Scientist: The target is a MoaD/ThiS family protein from the Terrabacteria group.

Target sequence: MTSIELRLPSMLASAAGGSTRIRVTGETARQALDDAFARHPLLRTHLLDEEGHVREHVHLFLNEDDIRERLAAELHEGDQLVVLQQMSGGRS

Starting binder: QSRLSIETALELFEMYIEQSEEDEEEEFDEYNMNFLFRIISKQITRQIKSSPKNGRQVRSLIRRLIELKERFEEAVEERRRRRRRRRR

Modelled complex:
Amino acid sequence: MTSIELRLPSMLASAAGGSTRIRVTGETARQALDDAFARHPLLRTHLLDEEGHVREHVHLFLNEDDIRERLAAELHEGDQLVVLQQMSGGRS
Amino acid sequence: QSRLSIETALELFEMYIEQSEEDEEEEFDEYNMNFLFRIISKQITRQIKSSPKNGRQVRSLIRRLIELKERFEEAVEERRRRRRRRRR
């Protein structure tokens, strides 16, 4: 089990209990995200679509690597997950 | 389409800069901004290596990135100055 930091843009802080930094635990990026979603269900709605894929306007990085299609990526001590969100699609 | 394009990343960078300029009193996304700068720089470098024919387009992207980075650094310094004054 690896404990790492999940960093969120400020626009998602309200969906994460008011914090932009969450400690998450998992062996893979998906497990760590599921750990965050268990505590903050609204965050899941913002990051994943109904089929469980990363939403098109959401960008997910493990360190500096885009892992949208590699959520099974293994985590190591010192890793960070970084979420960036583009606002342009959020109005419609 | 699943990968962040350079153009989209630059628009995102500009968006965060505009938010930081408007929201001087709240928590600043400095870490995410620096992170995004590194990502854009890396992708431009990859484009240069994989597509050597678009020098004009690459130069335009680099210039835009530098201009946005300077705006970001100015916003950071202005925010530091305001915080120092408030602590008097």

Colleague: Every structure and binding outcome here is computed, not measured.

Scientist: Does p.Leu4Ile + p.Gln19His + p.Phe35His loosen the binder's hold?

Colleague: No, the predicted hold is about the same. Binder Ile4 rests on target His59 and Phe61 as leucine does, and His19 settles against target Met87. Binder His35 gives up phenylalanine's packing on target Phe61, Glu64 and Leu84 but hydrogen-bonds to the Asn63 backbone. Gains and losses may cancel.

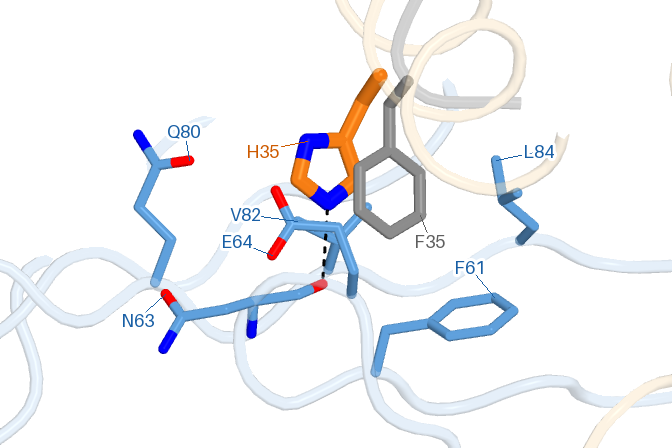
Binder p.Phe35His near target Phe61, Asn63 and Val82, with the old side chain gray, the new one orange and target residues blue. Dashes in these pictures mark polar contacts in a single prediction; only those that persist from model to model count as bonds in the text.

Scientist: Would p.Leu4Met + p.Glu27Lys + p.Asp29Met + p.Asn32Ser hurt binding?

Colleague: Yes, it's predicted to hurt. Binder Met4 keeps leucine's contacts, but replacing Asp29 removes hydrogen bonds to target Ser10, and the shorter Ser32 hardly reaches target Leu84. Binder Lys27 also puts positive charge where glutamate grazes target Arg21. Any of these could contribute.

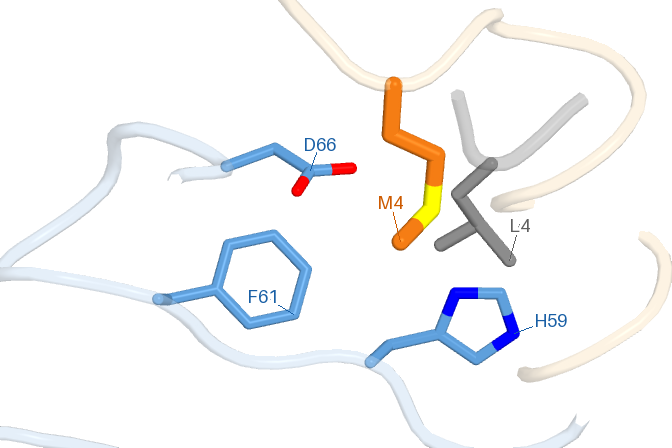
Binder p.Leu4Met beside target His59, Phe61 and Asp66.

Scientist: Does the binder bind better with p.Leu12Val + p.Phe35Trp + p.Lys42Tyr?

Colleague: No, it's modelled as far worse, with no reliable pose, so only the old contacts offer clues. Binder Leu12 lies on target His59 and Gln86, Phe35 covers the patch around target Phe61 and Val82, and Lys42 pairs with target Glu64. Valine may be too short and tryptophan too bulky, while tyrosine cannot form a salt bridge.

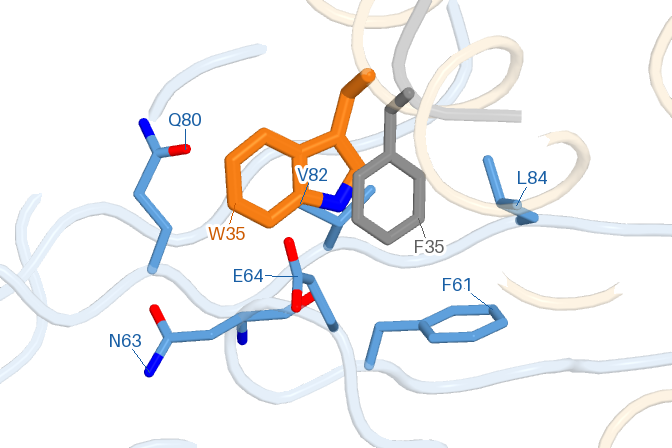
Binder p.Phe35Trp near target Phe61, Val82 and Leu84.

Scientist: Does p.Ser2Tyr + p.Leu4Asn + p.Tyr31His make a weaker binder?

Colleague: Yes, weaker in the prediction, and its placement is uncertain. In the working design, Ser2 hydrogen-bonds to target Glu69, while Tyr31 lies against target Arg7 and bonds to Gln80. Both could be disrupted, and polar asparagine seems a poor substitute for binder Leu4 against the target's His59 and Phe61 rings.

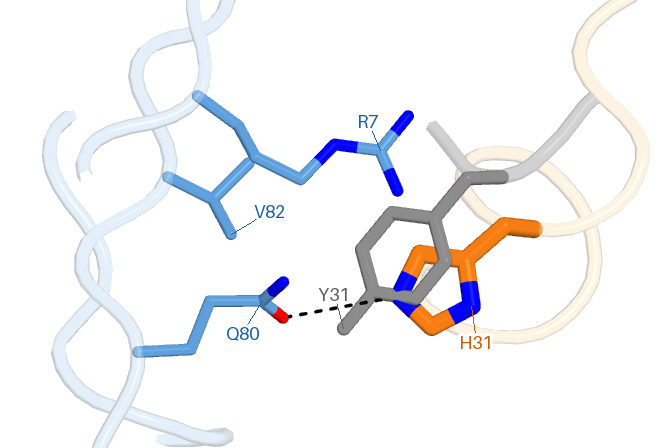
Binder p.Tyr31His near target Arg7, Gln80 and Val82.

Scientist: I need something at least as good as the working design. Does p.Leu4His + p.Thr8Tyr + p.Asn32Tyr clear that bar?

Colleague: No, it's expected to fall short, and no dependable pose emerges. The binder's hydrophobic Leu4 again turns polar. Its Thr8 only brushes target His59 and Gln86, and its Asn32 sits against target Leu84, so large rings at those positions might crowd the interface.

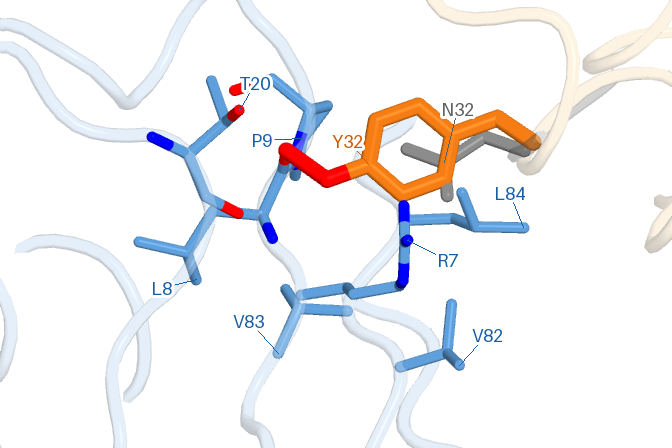
Binder p.Asn32Tyr near target Pro9, Val82 and Leu84.

Scientist: If p.Leu12Val + p.Tyr16Val + p.Glu27Leu + p.Asn32Ser were built, would it beat the working design?

Colleague: Probably not; it's predicted to fall far short, without a settled pose. Binder Tyr16, on the first helix, covers target Pro9, Met11 and Leu84 and hydrogen-bonds to the Gln85 backbone. Valine has neither that reach nor a hydroxyl. Shortening binder Leu12 and Asn32 probably thins the packing further, and Leu27 removes a charge near target Arg21.

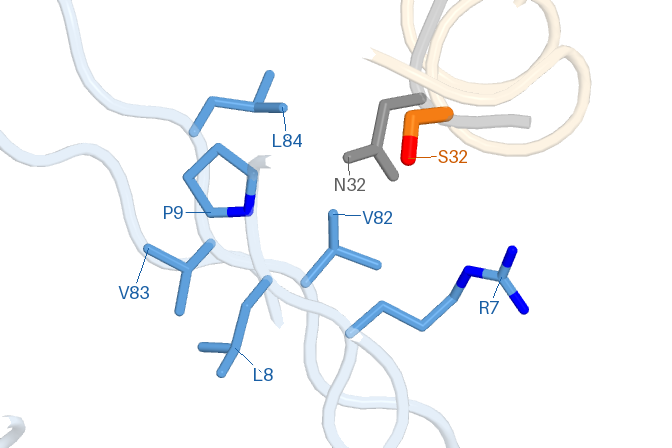
Binder p.Asn32Ser near target Pro9, Val82 and Leu84.

Scientist: Does p.Tyr16Lys + p.Tyr31Thr + p.Ile39Asp reduce the binder's hold?

Colleague: Yes, the computed hold drops sharply, and the pose is unreliable. The binder loses the rings that lie on target Leu84 and Arg7. Its Ile39 rests on target Phe61 and Glu64, so aspartate there would plausibly put a negative charge against both a hydrophobic ring and another acid.

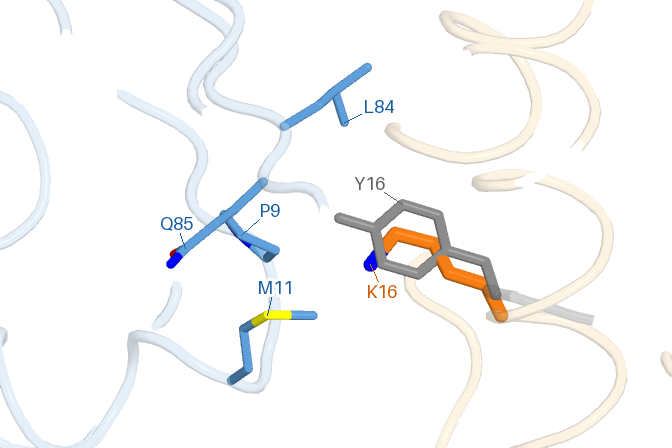
Binder p.Tyr16Lys, laid onto the earlier design's pose, near target Pro9, Met11, Leu84 and Gln85.

Scientist: Would p.Ser2Tyr + p.Arg3Asn + p.Leu4Asn + p.Tyr16Leu hurt how it sticks?

Colleague: Yes, it's predicted to hurt, again with no trustworthy pose. Binder Arg3 scarcely meets target Asp66, but the edits on either side put contacts with target Glu69, His59 and Phe61 at risk. Leucine keeps binder position 16 hydrophobic, yet cannot supply tyrosine's hydrogen bond to target Gln85.

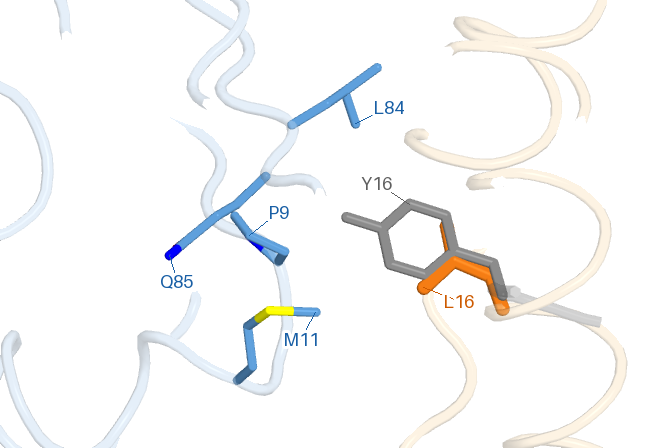
Binder p.Tyr16Leu, laid onto the earlier design's pose, near target Pro9, Met11, Leu84 and Gln85.

Scientist: Is binding better with p.Leu4Ile + p.Tyr31Phe + p.Ile39Val?

Colleague: Yes, it's modelled as better, and this becomes the working design. Binder Ile4 keeps its packing and adds a backbone hydrogen bond to target Asp66. Binder Phe31 stays on target Arg7, trading the Gln80 hydrogen bond for packing on Val82. Binder Val39 still meets target Phe61 and Glu64, while Lys42 switches its salt bridge from target Glu64 to Asp65. Subtle hydrophobic reshaping seems to suit this face, though no edit can take sole credit.

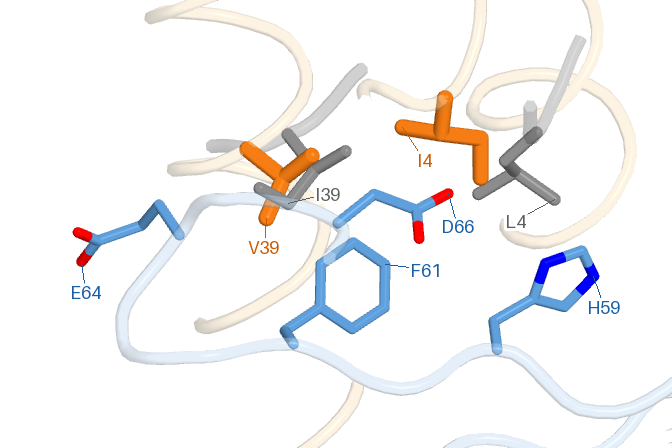
Binder p.Leu4Ile + p.Ile39Val near target His59, Phe61, Glu64 and Asp66.

Scientist: Does p.Gln1Arg + p.Leu12Val + p.Met15Val make it a weaker binder?

Colleague: Yes, it's predicted to be weaker. Binder position 1 makes no lasting contact either way. Binder Val12 keeps target Gln86 but loses His59 and Leu84, and Val15 keeps target Met87 but loses Gln86. These shorter side chains apparently cannot reach as far, and valine also favors helices less.

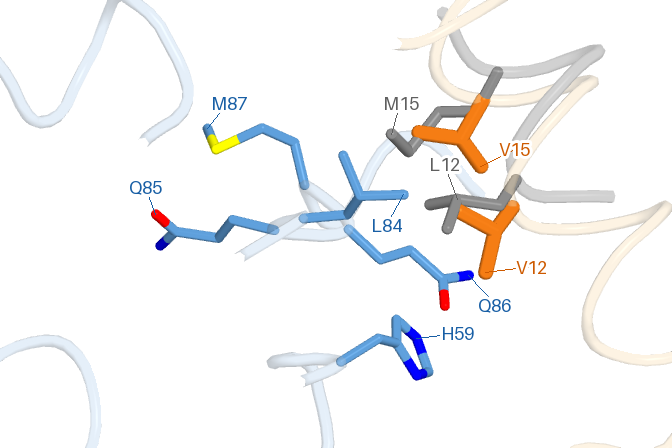
Binder p.Leu12Val + p.Met15Val near target His59, Leu84, Gln86 and Met87.

Scientist: Does p.Tyr16Asn + p.Gln19Asn + p.Asp29Gln + p.Val39Asn at least match the working design?

Colleague: No, it's computed to fall far short, with no convincing pose. Binder Gln19 and Asp29 contribute little contact in the working design. That casts suspicion on losing binder Tyr16, which bonds to the target Gln85 backbone, and on putting a polar amide where Val39 meets target Phe61.

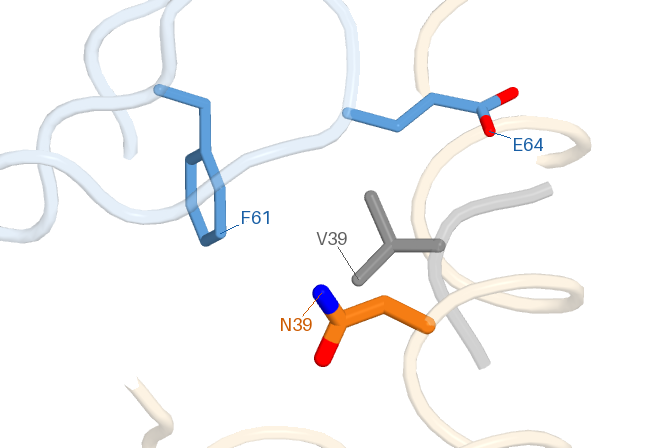
Binder p.Val39Asn beside target Phe61 and Glu64.

Scientist: Would p.Ser2Pro + p.Arg3Pro + p.Phe35Gln beat the working design?

Colleague: Probably not; it's predicted to be much worse. Binder Pro2 gains packing on target Glu69, and Pro3, like the arginine, only skims Asp66. But binder Gln35 retains just target Val82, losing Phe61, Asn63, Glu64 and Leu84. A flexible amide seems unable to cover this patch as a flat ring does.

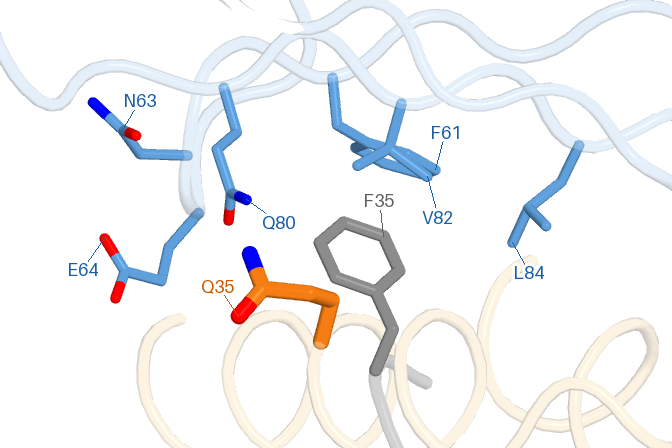
Binder p.Phe35Gln near target Phe61, Asn63, Val82 and Leu84.

Scientist: Does p.Asp23Asn + p.Glu26Asp + p.Phe28Asp + p.Phe35His loosen the hold?

Colleague: No, the predicted hold becomes much firmer, making this the working design. Binder positions 23, 26 and 28 have no stable target contact beforehand, and Asn23 still has none. Now Asp26 hydrogen-bonds to target Ser10, while Asp28 forms salt bridges with target Arg7 and Arg21 and a hydrogen bond with Thr20. Binder Glu27 also pairs with target Arg21.

Binder His35 keeps a ring on target Phe61 and Val82 and bonds to the Asn63 backbone. Since the earlier variant containing His35 comes out even, the acids meeting the target's arginines are the likelier explanation, though that remains an inference.

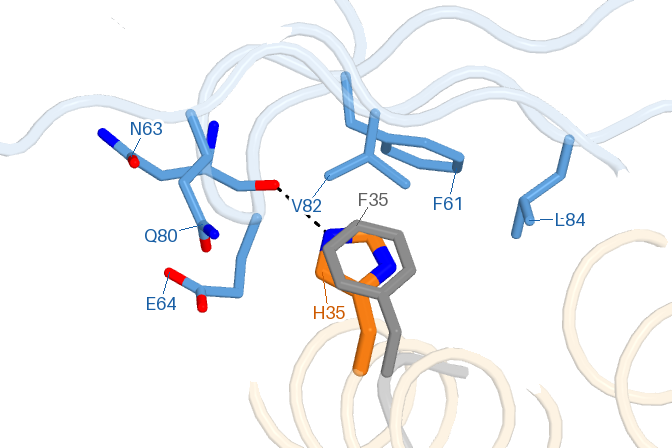
Binder p.Phe35His near target Phe61, Asn63 and Val82.

Scientist: Would p.Gln1Ser + p.Arg3Pro + p.Met15Gln hurt binding?

Colleague: No, it should help, according to the prediction, and it becomes the working design. The binder's N-terminal loop engages more closely: Ser1 and the Ser2 backbone hydrogen-bond to target Arg68, and Pro3 nestles against target Asp66 and Glu69. Binder Gln15 exchanges methionine's packing on target Gln86 and Met87 for a hydrogen bond to the Met87 backbone. Proline may steady the loop, but it also appears in the much worse variant with Gln35, so it guarantees nothing.

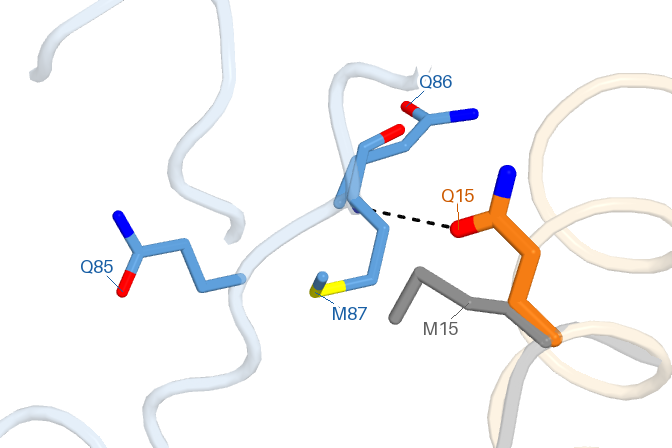
Binder p.Met15Gln near target Gln85, Gln86 and Met87.

Scientist: Does it bind better with p.Gln15Phe + p.His35Arg + p.Arg38Asn + p.Val39Gly?

Colleague: No, it's modelled as far worse, and cannot be placed with confidence. Binder Phe15 has no side-chain donor for the target Met87 backbone, and Asn38 cannot keep the salt bridge to target Glu64. Binder Arg35 and Gly39 remove the ring and the hydrophobic side chain covering target Phe61, and glycine may loosen the second helix too.

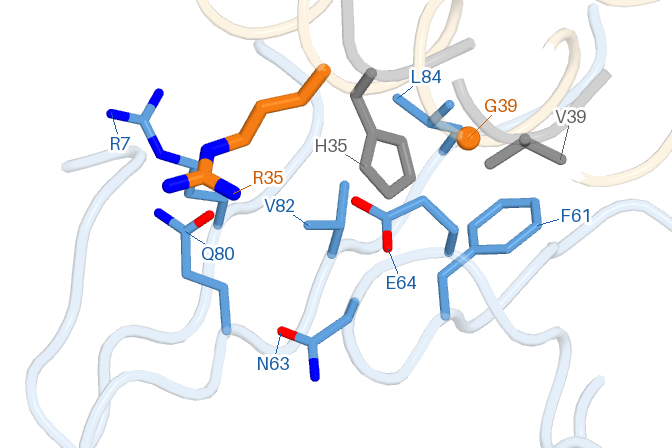
Binder p.His35Arg + p.Val39Gly, laid onto the earlier design's pose, near target Phe61, Glu64 and Val82.

Scientist: Does p.Ser2Tyr + p.Pro3Lys + p.Ile4His + p.Asp28Trp make a weaker binder?

Colleague: Yes, much weaker in the prediction. Binder positions 2 to 4 lose their grip on target His59, Phe61, Asp66, Arg68 and Glu69, and Ser1 lets go too. Binder Trp28 lies across target Arg7, Leu8, Pro9 and Thr20, but aspartate's salt bridges vanish, as does the bond from binder Asp26 to target Ser10. The added packing apparently cannot offset those losses.

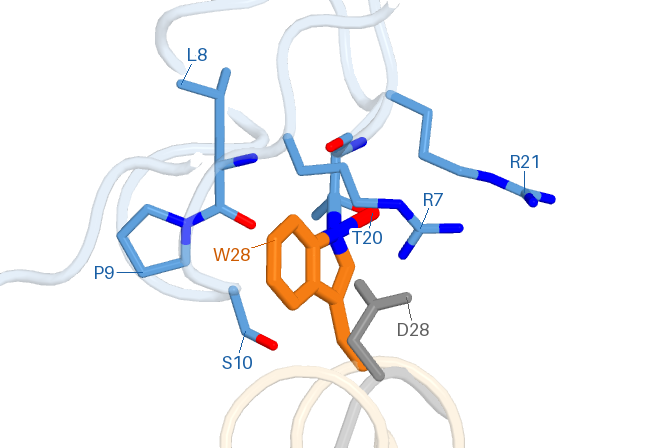
Binder p.Asp28Trp near target Arg7, Pro9, Thr20 and Arg21.

Scientist: Which design comes out best?

Colleague: The working design completed by p.Gln1Ser + p.Arg3Pro + p.Met15Gln. It also carries p.Leu4Ile + p.Tyr31Phe + p.Ile39Val and p.Asp23Asn + p.Glu26Asp + p.Phe28Asp + p.Phe35His. It's predicted to bind far better than the start, with a confidently modelled interface.

Final binder: SSPISIETALELFEQYIEQSEENEEDEDDEFNMNHLFRVISKQITRQIKSSPKNGRQVRSLIRRLIELKERFEEAVEERRRRRRRRRR

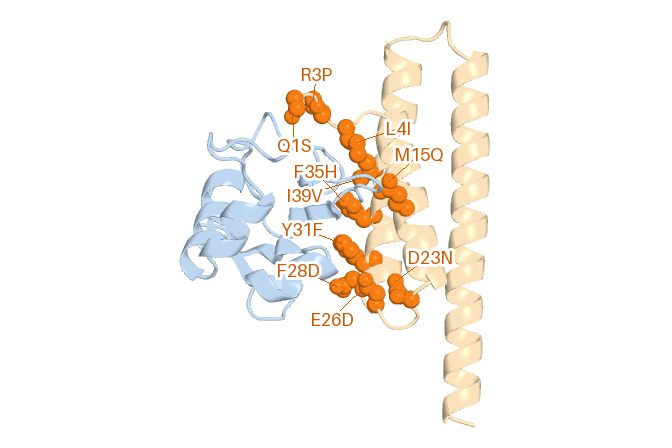
The whole final complex, with the target pale blue, the binder pale orange and side chains that differ from the start as orange spheres.

Scientist: So what does this target want from a binder?

Colleague: The predictions favor close packing on the target's strands, at His59, Phe61, Val82 and Leu84. On the binder, that means branched hydrophobic residues at 4 and 39, leucine at 12, phenylalanine at 31, and a modest ring, histidine or phenylalanine, at 35. Binder Tyr16 adds packing and a hydrogen bond to the target Gln85 backbone.

Around that core, they favor matched charges and hydrogen bonds: binder acids at 26 to 28 facing target Ser10, Arg7 and Arg21, and binder Arg38, Lys42 and Arg46 facing target Glu64 and Asp65. The binder's Ser1, Ser2 and Pro3 suit the target loop around Arg68, and its Gln15 suits the Met87 backbone.

They disfavor shortening binder Leu12, replacing Tyr16, putting polar residues at 4 or 39, and using tryptophan, glutamine or arginine at 35. Because every variant combines edits, each preference for a single position is an inference.